User: A histidine stands out in the binding site on this target, the 50S ribosomal protein L7Ae-like protein from a Bacillota bacterium. How does a 92-residue minibinder meet it?

Target sequence: MSAALTRLKSSPDKVVGLKQTMKAVRRGQAEIVFMARDAEPHVLRDLQKLCEELAVPIEWVASMDELGTAAGIQVGSASAALLRSE

Starting binder: SVSISLRKDKKGNLELFIRDENGKLLEAVIIPIDPSLVDRILAAAEKPDGILYVTHLMRKEVRKSKKLSEKEKEKILEILKIIDEIVLESPD

Folding the sequences together gives this model.
């Protein structure tokens, strides 16, 4: 498990889910974004584009199930973010 | 906005219904899915990315199904993509 993914598991300053992640990125609140490699391209397209435009780091996770588990939910998730402390 | 309804039929299949804001049925599809996965799908719909995870699981089951023809698979996969797009375009 990567250092970033370990932080996702332990940090209270996070959002989980595509809609919440997109909001955090648009608001400049996301320190790093996690995306699942097995999500369909159309699901992640806009989030990925926004992260690239705003220079937000992307950590790829093998599956939605792995990302959901790491984020502390009992279902899969296409994305999550660690939030900036400020 | 459209609504998505999921239920288990008497044979254990997942029934999926898409309705407009007036309740008019737009699409209906029946997907033969492992009964244990149907219960997990119904529970998942209430979580973050719930609908997007539901369509993800349904896509995996549709692609591996031996009960669905290739035409049926193609139609269902198109419907699942439309559901994803509706969810992605919805306000929170």
């Amino acid at each position: 498990m990567s250092a970033a993914l370990t932080r996702l598991k332990s940090s209270p300053d996070k959002v989980v889910g595509l809609k919440q992640t997109m909001k955090a990125v648009r608001r400049g609140q996301a320190e790093i974004v996690f995306m699942a490699r097995d999500a369909e391209p159309h699901v992640l397209r806009d989030l990925q584009k926004l992260c690239e435009e705003l220079a937000v780091p992307i950590e790829w996770v093998a599956s939605m199930d792995e990302l959901g588990t790491a984020a502390g939910i009992q279902v899969g998730s296409a994305s999550a973010a660690l939030l900036r402390s400020e | 906005s459209v609504s998505i309804s999921l239920r288990k039929d008497k044979k254990g299949n997942l029934e999926l219904f898409i309705r407009d804001e007036n309740g008019k049925l737009l699409e209906a599809v029946i997907i033969p899915i492992d009964p244990s996965l149907v219960d997990r799908i119904l529970a998942a719909a209430e979580k973050p990315d719930g609908i997007l995870y539901v369509t993800h699981l349904m896509r995996k089951e549709v692609r591996k199904s031996k009960k669905l023809s290739e035409k049926e698979k193609e139609k269902i996969l198109e419907i699942l993509k439309i559901i994803d797009e509706i969810v992605l375009e919805s306000p929170d």

Model: All structures and outcomes here are computed, and none is a laboratory measurement. That histidine, the target's His42, touches Lys81 and hydrogen-bonds to Asp84 on the binder's third helix. The binder's second helix lays Leu52, Tyr53, His56, Arg59 and Arg63 across target residues including Leu18, Glu40 and Met64. Its tail reaches the target's Lys19 and Lys23. This design is the first baseline, and replacements are always made in the binder.

User: What does Leu52Met + Ser90Gly do?

Model: The pair is predicted to be tolerated, scoring about level, and the baseline stays. Methionine at 52 rests against the target's Val43 instead of Leu18, exchanging one hydrophobic partner for another. In the tail, Gly90 keeps the hydrogen bond to the target's Lys19, which uses the binder's backbone and needs no side chain.

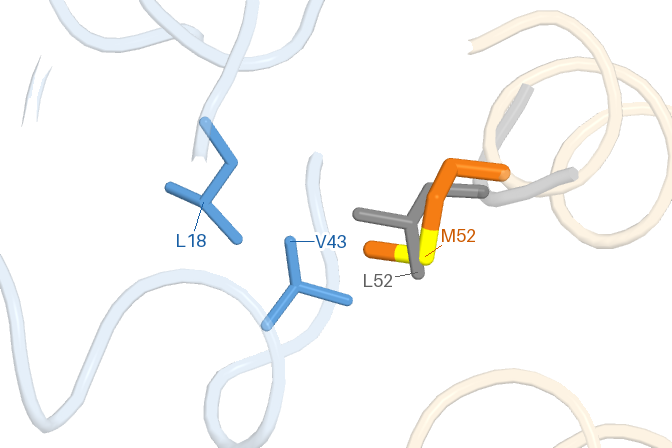
Leu52Met near the target's Leu18 and Val43, with the old side chain gray, the new one orange and target residues blue. Each close-up shows one of several predicted models, with close polar atoms joined by dashes; the description keeps to bonds found in a majority of the models.

User: And Tyr53Asp + Arg59Ile, both in the second helix?

Model: Predicted binding is far weaker, so neither is kept. Tyr53 covers the target's Met64, Val75 and Gly76 and hydrogen-bonds to Asp65, while Arg59 lies against the target's Glu40. The variant cannot be placed reliably on the target. Losing an aromatic ring and making the binder more negative opposite acidic residues could both contribute.

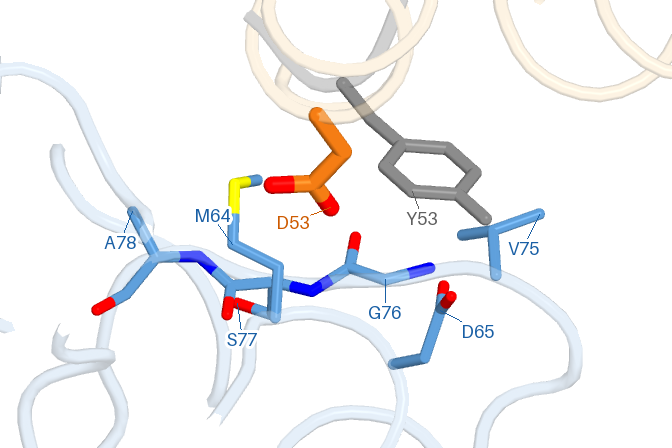
Tyr53Asp, laid onto the earlier pose, with target residues including Met64, Asp65, Val75 and Gly76.

User: How does Arg40Asn + Pro48Val fare?

Model: It scores above the baseline and takes its place. Neither old residue has a consistent target contact. Asn40, in the first helix, now hydrogen-bonds to the target's Gln74, and Val48, in the second, nestles against the target's Val16 and Ile73. The binder's Asp49 also gains a hydrogen bond to the target's Lys19 backbone. Amide pairing and hydrophobic packing both seem suitable, though their shares cannot be separated.

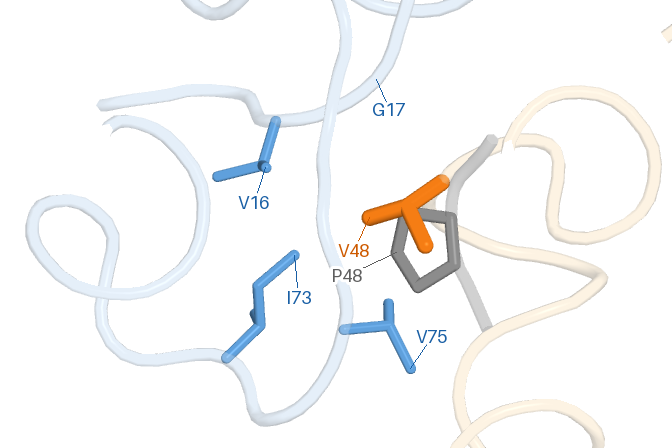
Pro48Val beside the target's Val16, Gly17, Ile73 and Val75.

User: What about Val48Leu + Leu88Glu?

Model: This variant falls far below the baseline and is dropped. The longer Leu48 loses valine's hold on the target's Val16 and Ile73. Glu88, in the third helix, still touches the target's Leu18 and adds a backbone hydrogen bond to Lys19. Poor fit at 48 or a charge against a hydrophobic side chain could explain the result.

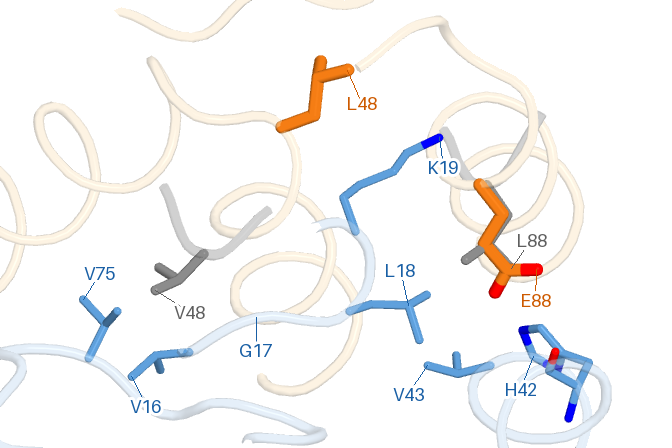
Leu88Glu and Val48Leu with target residues including Val16, Leu18 and Lys19.

User: What happens with Asp49Tyr + Lys81Glu?

Model: The combination is predicted to be very damaging. Asp49 hydrogen-bonds to the backbone of the target's Leu18 and Lys19, at the start of a helix, where exposed amide groups typically welcome a carboxylate. Tyr49 gives that up and lies against the target's Ile73 and Val75. Glu81 still touches the target's His42, but its reversed charge may also matter.

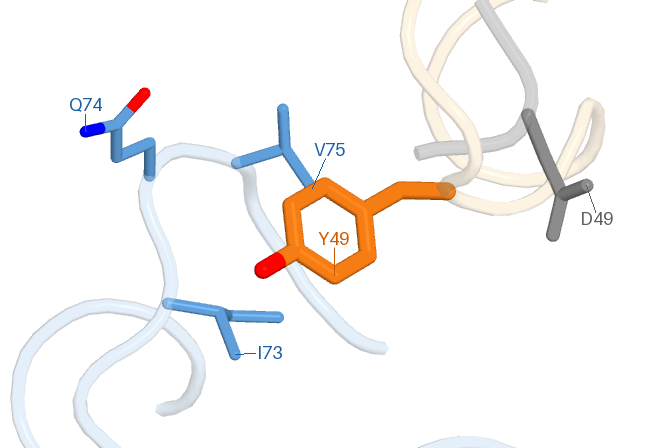
Asp49Tyr, with the old binder laid onto the new pose, near the target's Ile73, Gln74 and Val75.

User: Does Ile33Glu, in a loop, change anything?

Model: Predicted binding is weaker, so isoleucine stays. Neither side chain makes a lasting target contact. Elsewhere, the binder's Val48 shifts from the target's Ile73 toward Lys19, but the contacts offer no clear explanation.

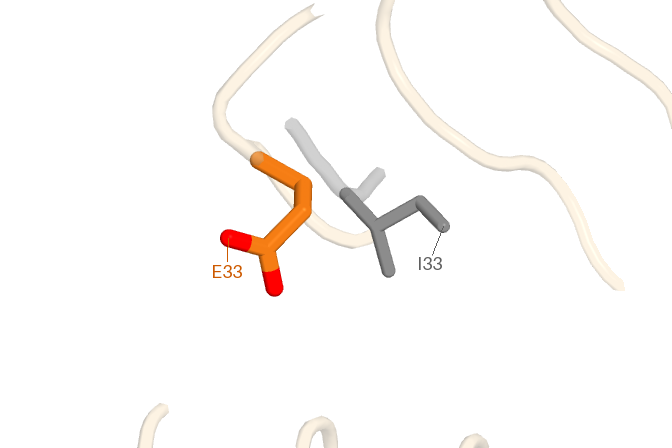
Ile33Glu, with no target residue close enough to draw.

User: And Asn40Pro + Tyr53His?

Model: The variant scores far below the baseline. Pro40 touches the target's Gln74 but cannot hydrogen-bond as asparagine does. His53 stays against the target's Val75 and Gly76, bonding to the latter's backbone, yet loses Met64 and Asp65. The smaller ring probably cannot span this patch, although proline may also disturb the first helix.

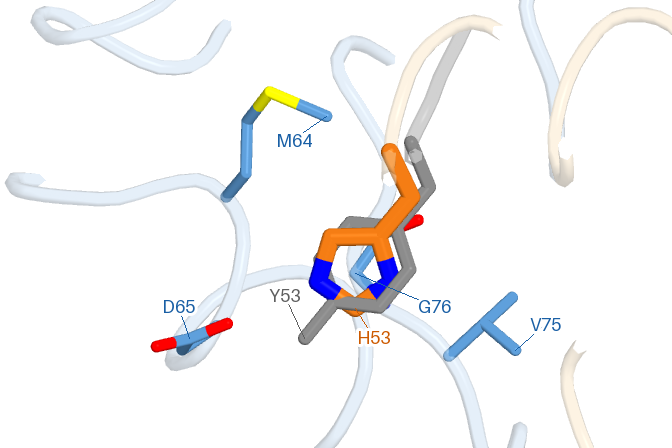
Tyr53His with the target's Met64, Asp65, Val75 and Gly76.

User: What comes of Ala44Gly + His56Arg?

Model: Much weaker predicted binding. His56 sits against the target's Asp38 and Met64; arginine keeps Met64 and forms a salt bridge with Asp38. Gly44 loses alanine's contact with the target's Val75, and the binder's Asp49 loses its bond to the target's Lys19 backbone. A looser loop or the longer side chain may outweigh the new charge pair.

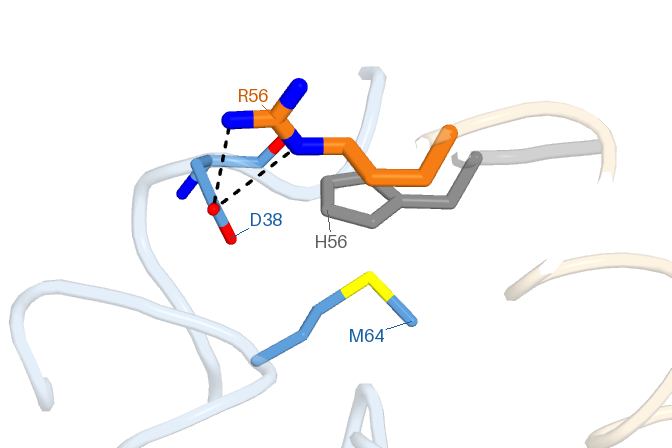
His56Arg beside the target's Asp38 and Met64.

User: How about His56Lys + Glu61Met?

Model: This pair is predicted to be strongly damaging. Lys56 keeps the target's Met64 and forms salt bridges with Asp38 and Asp65, while position 61, in the same helix, stays off the target. Both variants with a long, positive side chain at 56 fare badly, suggesting that histidine's compact ring fits better, though each carries another replacement.

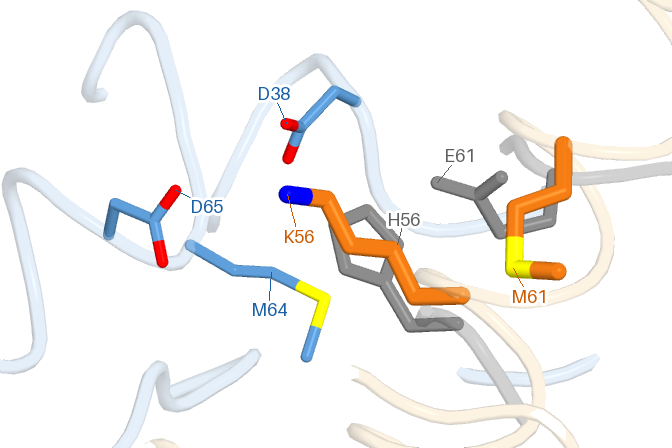
His56Lys and Glu61Met, with the target's Asp38, Met64 and Asp65.

User: What does Asp49Phe do alone?

Model: It scores far below the baseline. Phenylalanine cannot make aspartate's hydrogen bonds to the target's Leu18 and Lys19 backbone, and it finds no stable partner. The binder's Ala44 and Val48 also lose the target's Val75 and Ile73, respectively. Here the cost belongs to position 49, supporting the idea that a small hydrogen-bond acceptor suits this helix end.

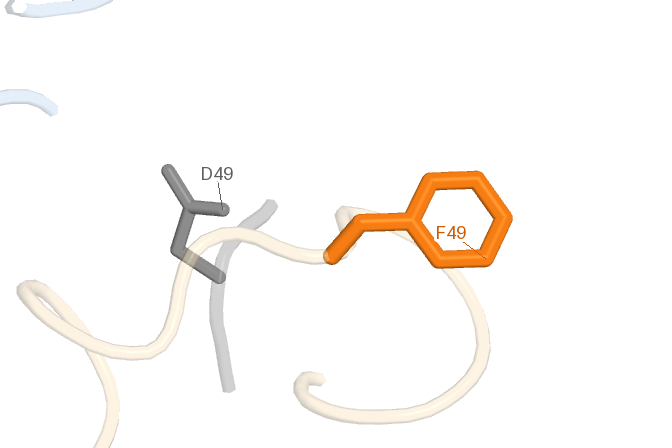
Asp49Phe, with the old binder laid onto the new pose and no target residue close enough to draw.

User: And Leu88Gln?

Model: Predicted binding is about unchanged, and the baseline keeps leucine. Glutamine still leans on the target's Leu18, so a neutral polar side chain appears acceptable. The earlier loss with Val48Leu + Leu88Glu therefore more likely reflects the charge or Leu48 than the mere removal of Leu88.

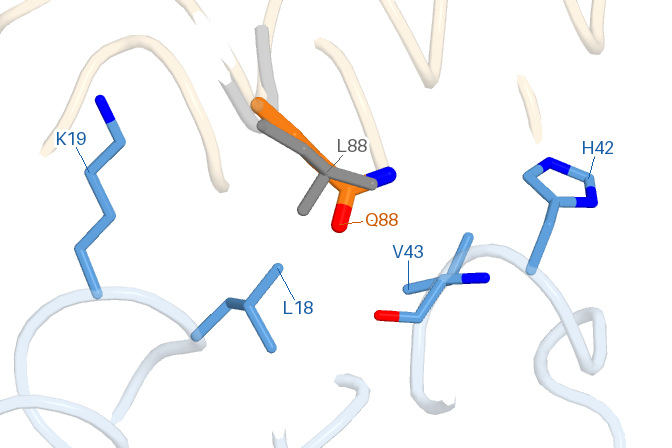
Leu88Gln near the target's Leu18, Lys19, His42 and Val43.

User: What about Phe17Arg, in the binder's second strand?

Model: It is predicted to be advantageous and becomes the baseline. Neither residue at 17 engages the target, so the effect is presumably indirect. The binder's Glu46 gains a hydrogen bond to the target's Gln20, Val48 moves from the target's Ile73 to Lys19, and Asp49 settles against the target's Gly17 while losing its Lys19 backbone bond. These shifts do not clearly explain the gain.

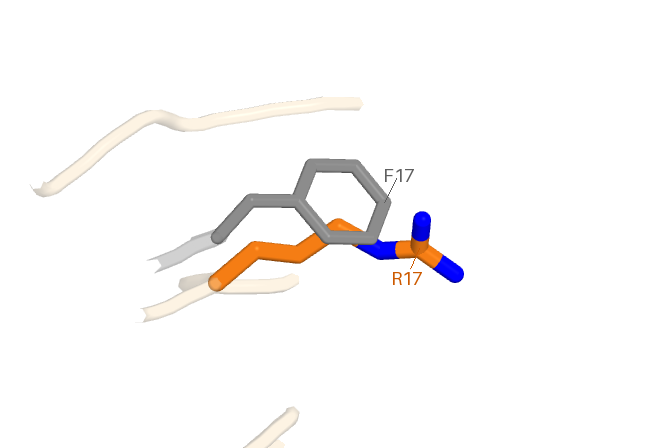
Phe17Arg, with no target residue within drawing range.

User: And its neighbor, with Ile18Val?

Model: The variant scores about the same and is not adopted. Both side chains are branched and hydrophobic, and neither has a regular target partner, so trimming a methyl group apparently matters little.

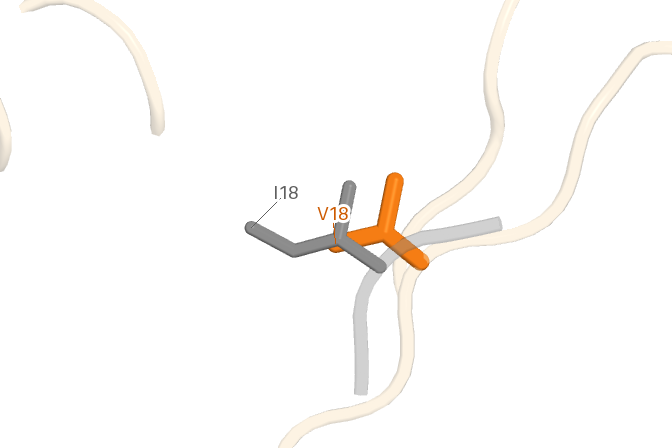
Ile18Val, with no target residue nearby to show.

User: How does Ile76Ala, in the third helix, compare?

Model: It is predicted to be tolerated, with no real gain, so the baseline stands. Neither residue holds the target, and alanine generally suits helices, which may offset the lost bulk.

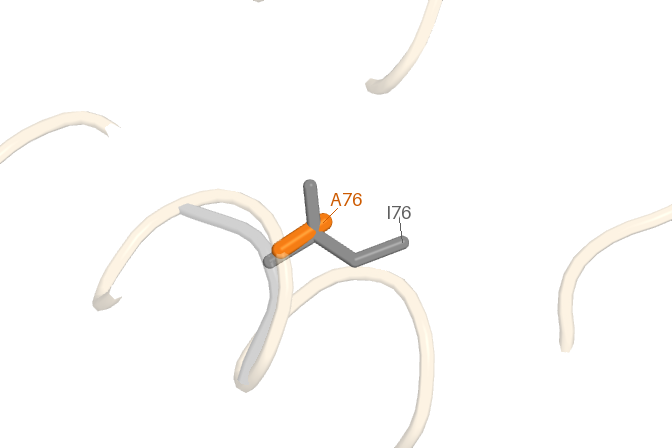
Ile76Ala, with no target residue close enough to appear.

User: What about Ile4Met + Arg7Glu, in the first strand?

Model: Together they score below the baseline and are set aside. Both positions remain off the interface. The binder's Glu46 loses the target's Gln20 and Leu52 loses Val43, while Tyr53 regains the target's Met64. Altered internal packing or charge might be responsible, but the contacts leave the cause open.

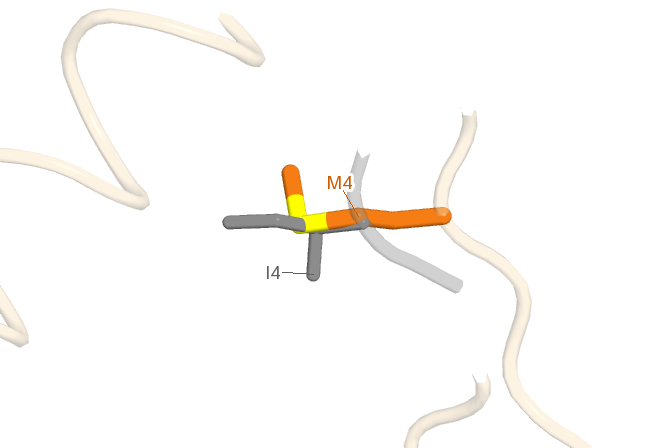
Ile4Met, with no target residue near enough to draw.

User: And Asn40Ser + Arg63Asn?

Model: Predicted binding is weaker. In this baseline Asn40 rests against the target's Gln74, and serine hydrogen-bonds to that same residue. Asn63, shorter and neutral, gives up arginine's salt bridge with the target's Glu40. That lost charge pair is the likelier cause, although it is not isolated.

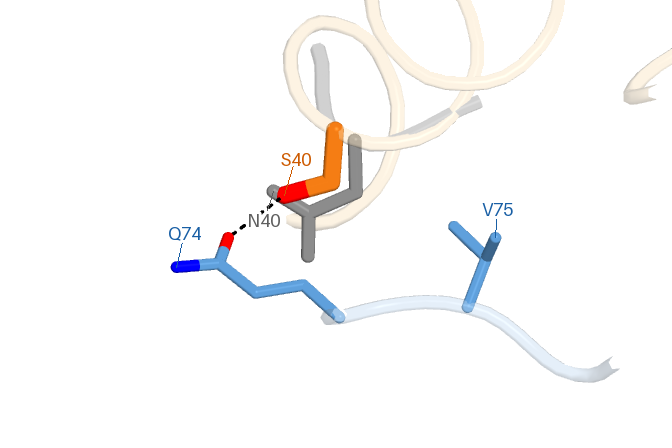
Asn40Ser beside the target's Gln74 and Val75.

User: What does Asn40Phe + Arg59Met give?

Model: A variant that scores far below the baseline. Phe40 loses the target's Gln74. Met59 still lies against the target's Glu40 and also reaches His42, but brings no positive charge to that acidic residue. Either loss of polar character could be responsible.

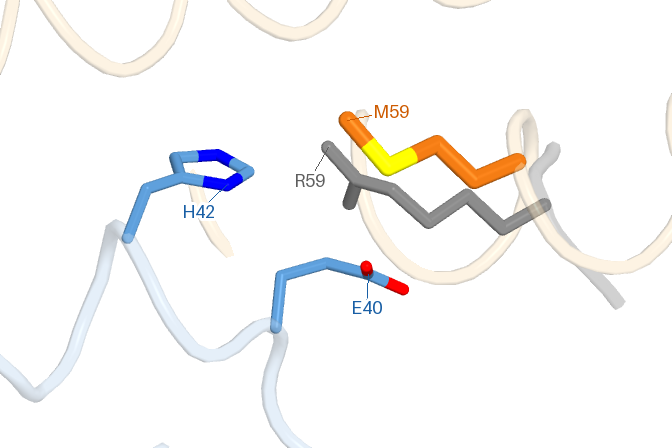
Arg59Met with the target's Glu40 and His42.

User: How does Glu46Ser + Ser90Asp turn out?

Model: Predicted binding is stronger, and both loop replacements enter the baseline. Ser46 gives up glutamate's hydrogen bond to the target's Gln20, and Asp90 only grazes the target's Lys19, where Ser90 makes a backbone hydrogen bond. Attraction between aspartate and lysine might help, but the contacts do not account for the gain.

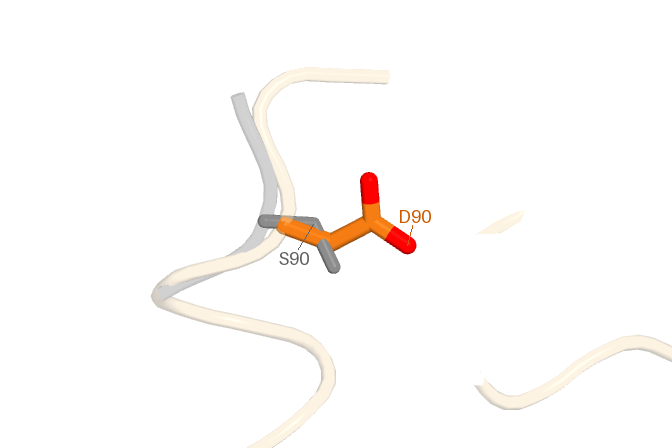
Ser90Asp, with no target residue close enough to be shown.

User: Which design is best overall?

Model: The one carrying Phe17Arg + Arg40Asn + Glu46Ser + Pro48Val + Ser90Asp. It scores far above the start, and its interface is predicted with confidence.

Final binder: SVSISLRKDKKGNLELRIRDENGKLLEAVIIPIDPSLVDNILAAASKVDGILYVTHLMRKEVRKSKKLSEKEKEKILEILKIIDEIVLEDPD

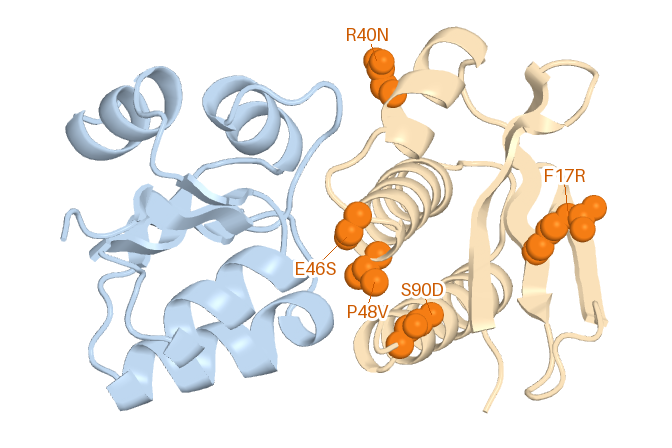
The final complex, with the target pale blue, the binder pale orange and side chains that differ from the start as orange spheres.

User: So what does this target want from a binder?

Model: The predictions favor an interface centered on the binder's second helix. Asp49 supplies a small acceptor for the target's Leu18 backbone, beside Gly17. Leucine at 52 offers a hydrophobic surface to the target's Val43, and methionine seems acceptable. Tyr53 covers the target's Val75 and Gly76 while bonding to Asp65, and His56 fits a compact ring against the target's Asp38 and Met64. Arg59 and Arg63 bring positive charge to the target's Glu40.

On the flanks, a small polar residue such as Asn40 suits the target's Gln74. Lys81 and Asp84 hold the target's His42, though Asp84 is never varied. Val48 arrives with a gain but has no persistent contact in the final design.

The predictions most clearly disfavor an aromatic ring at 49, and also glutamate at 33. Paired replacements suggest avoiding smaller residues at 53, long positive ones at 56, leucine at 48, proline or phenylalanine at 40, and loss of charge at 59 or 63. An added salt bridge does not guarantee stronger predicted binding, and positions away from the target, such as 17, can still matter.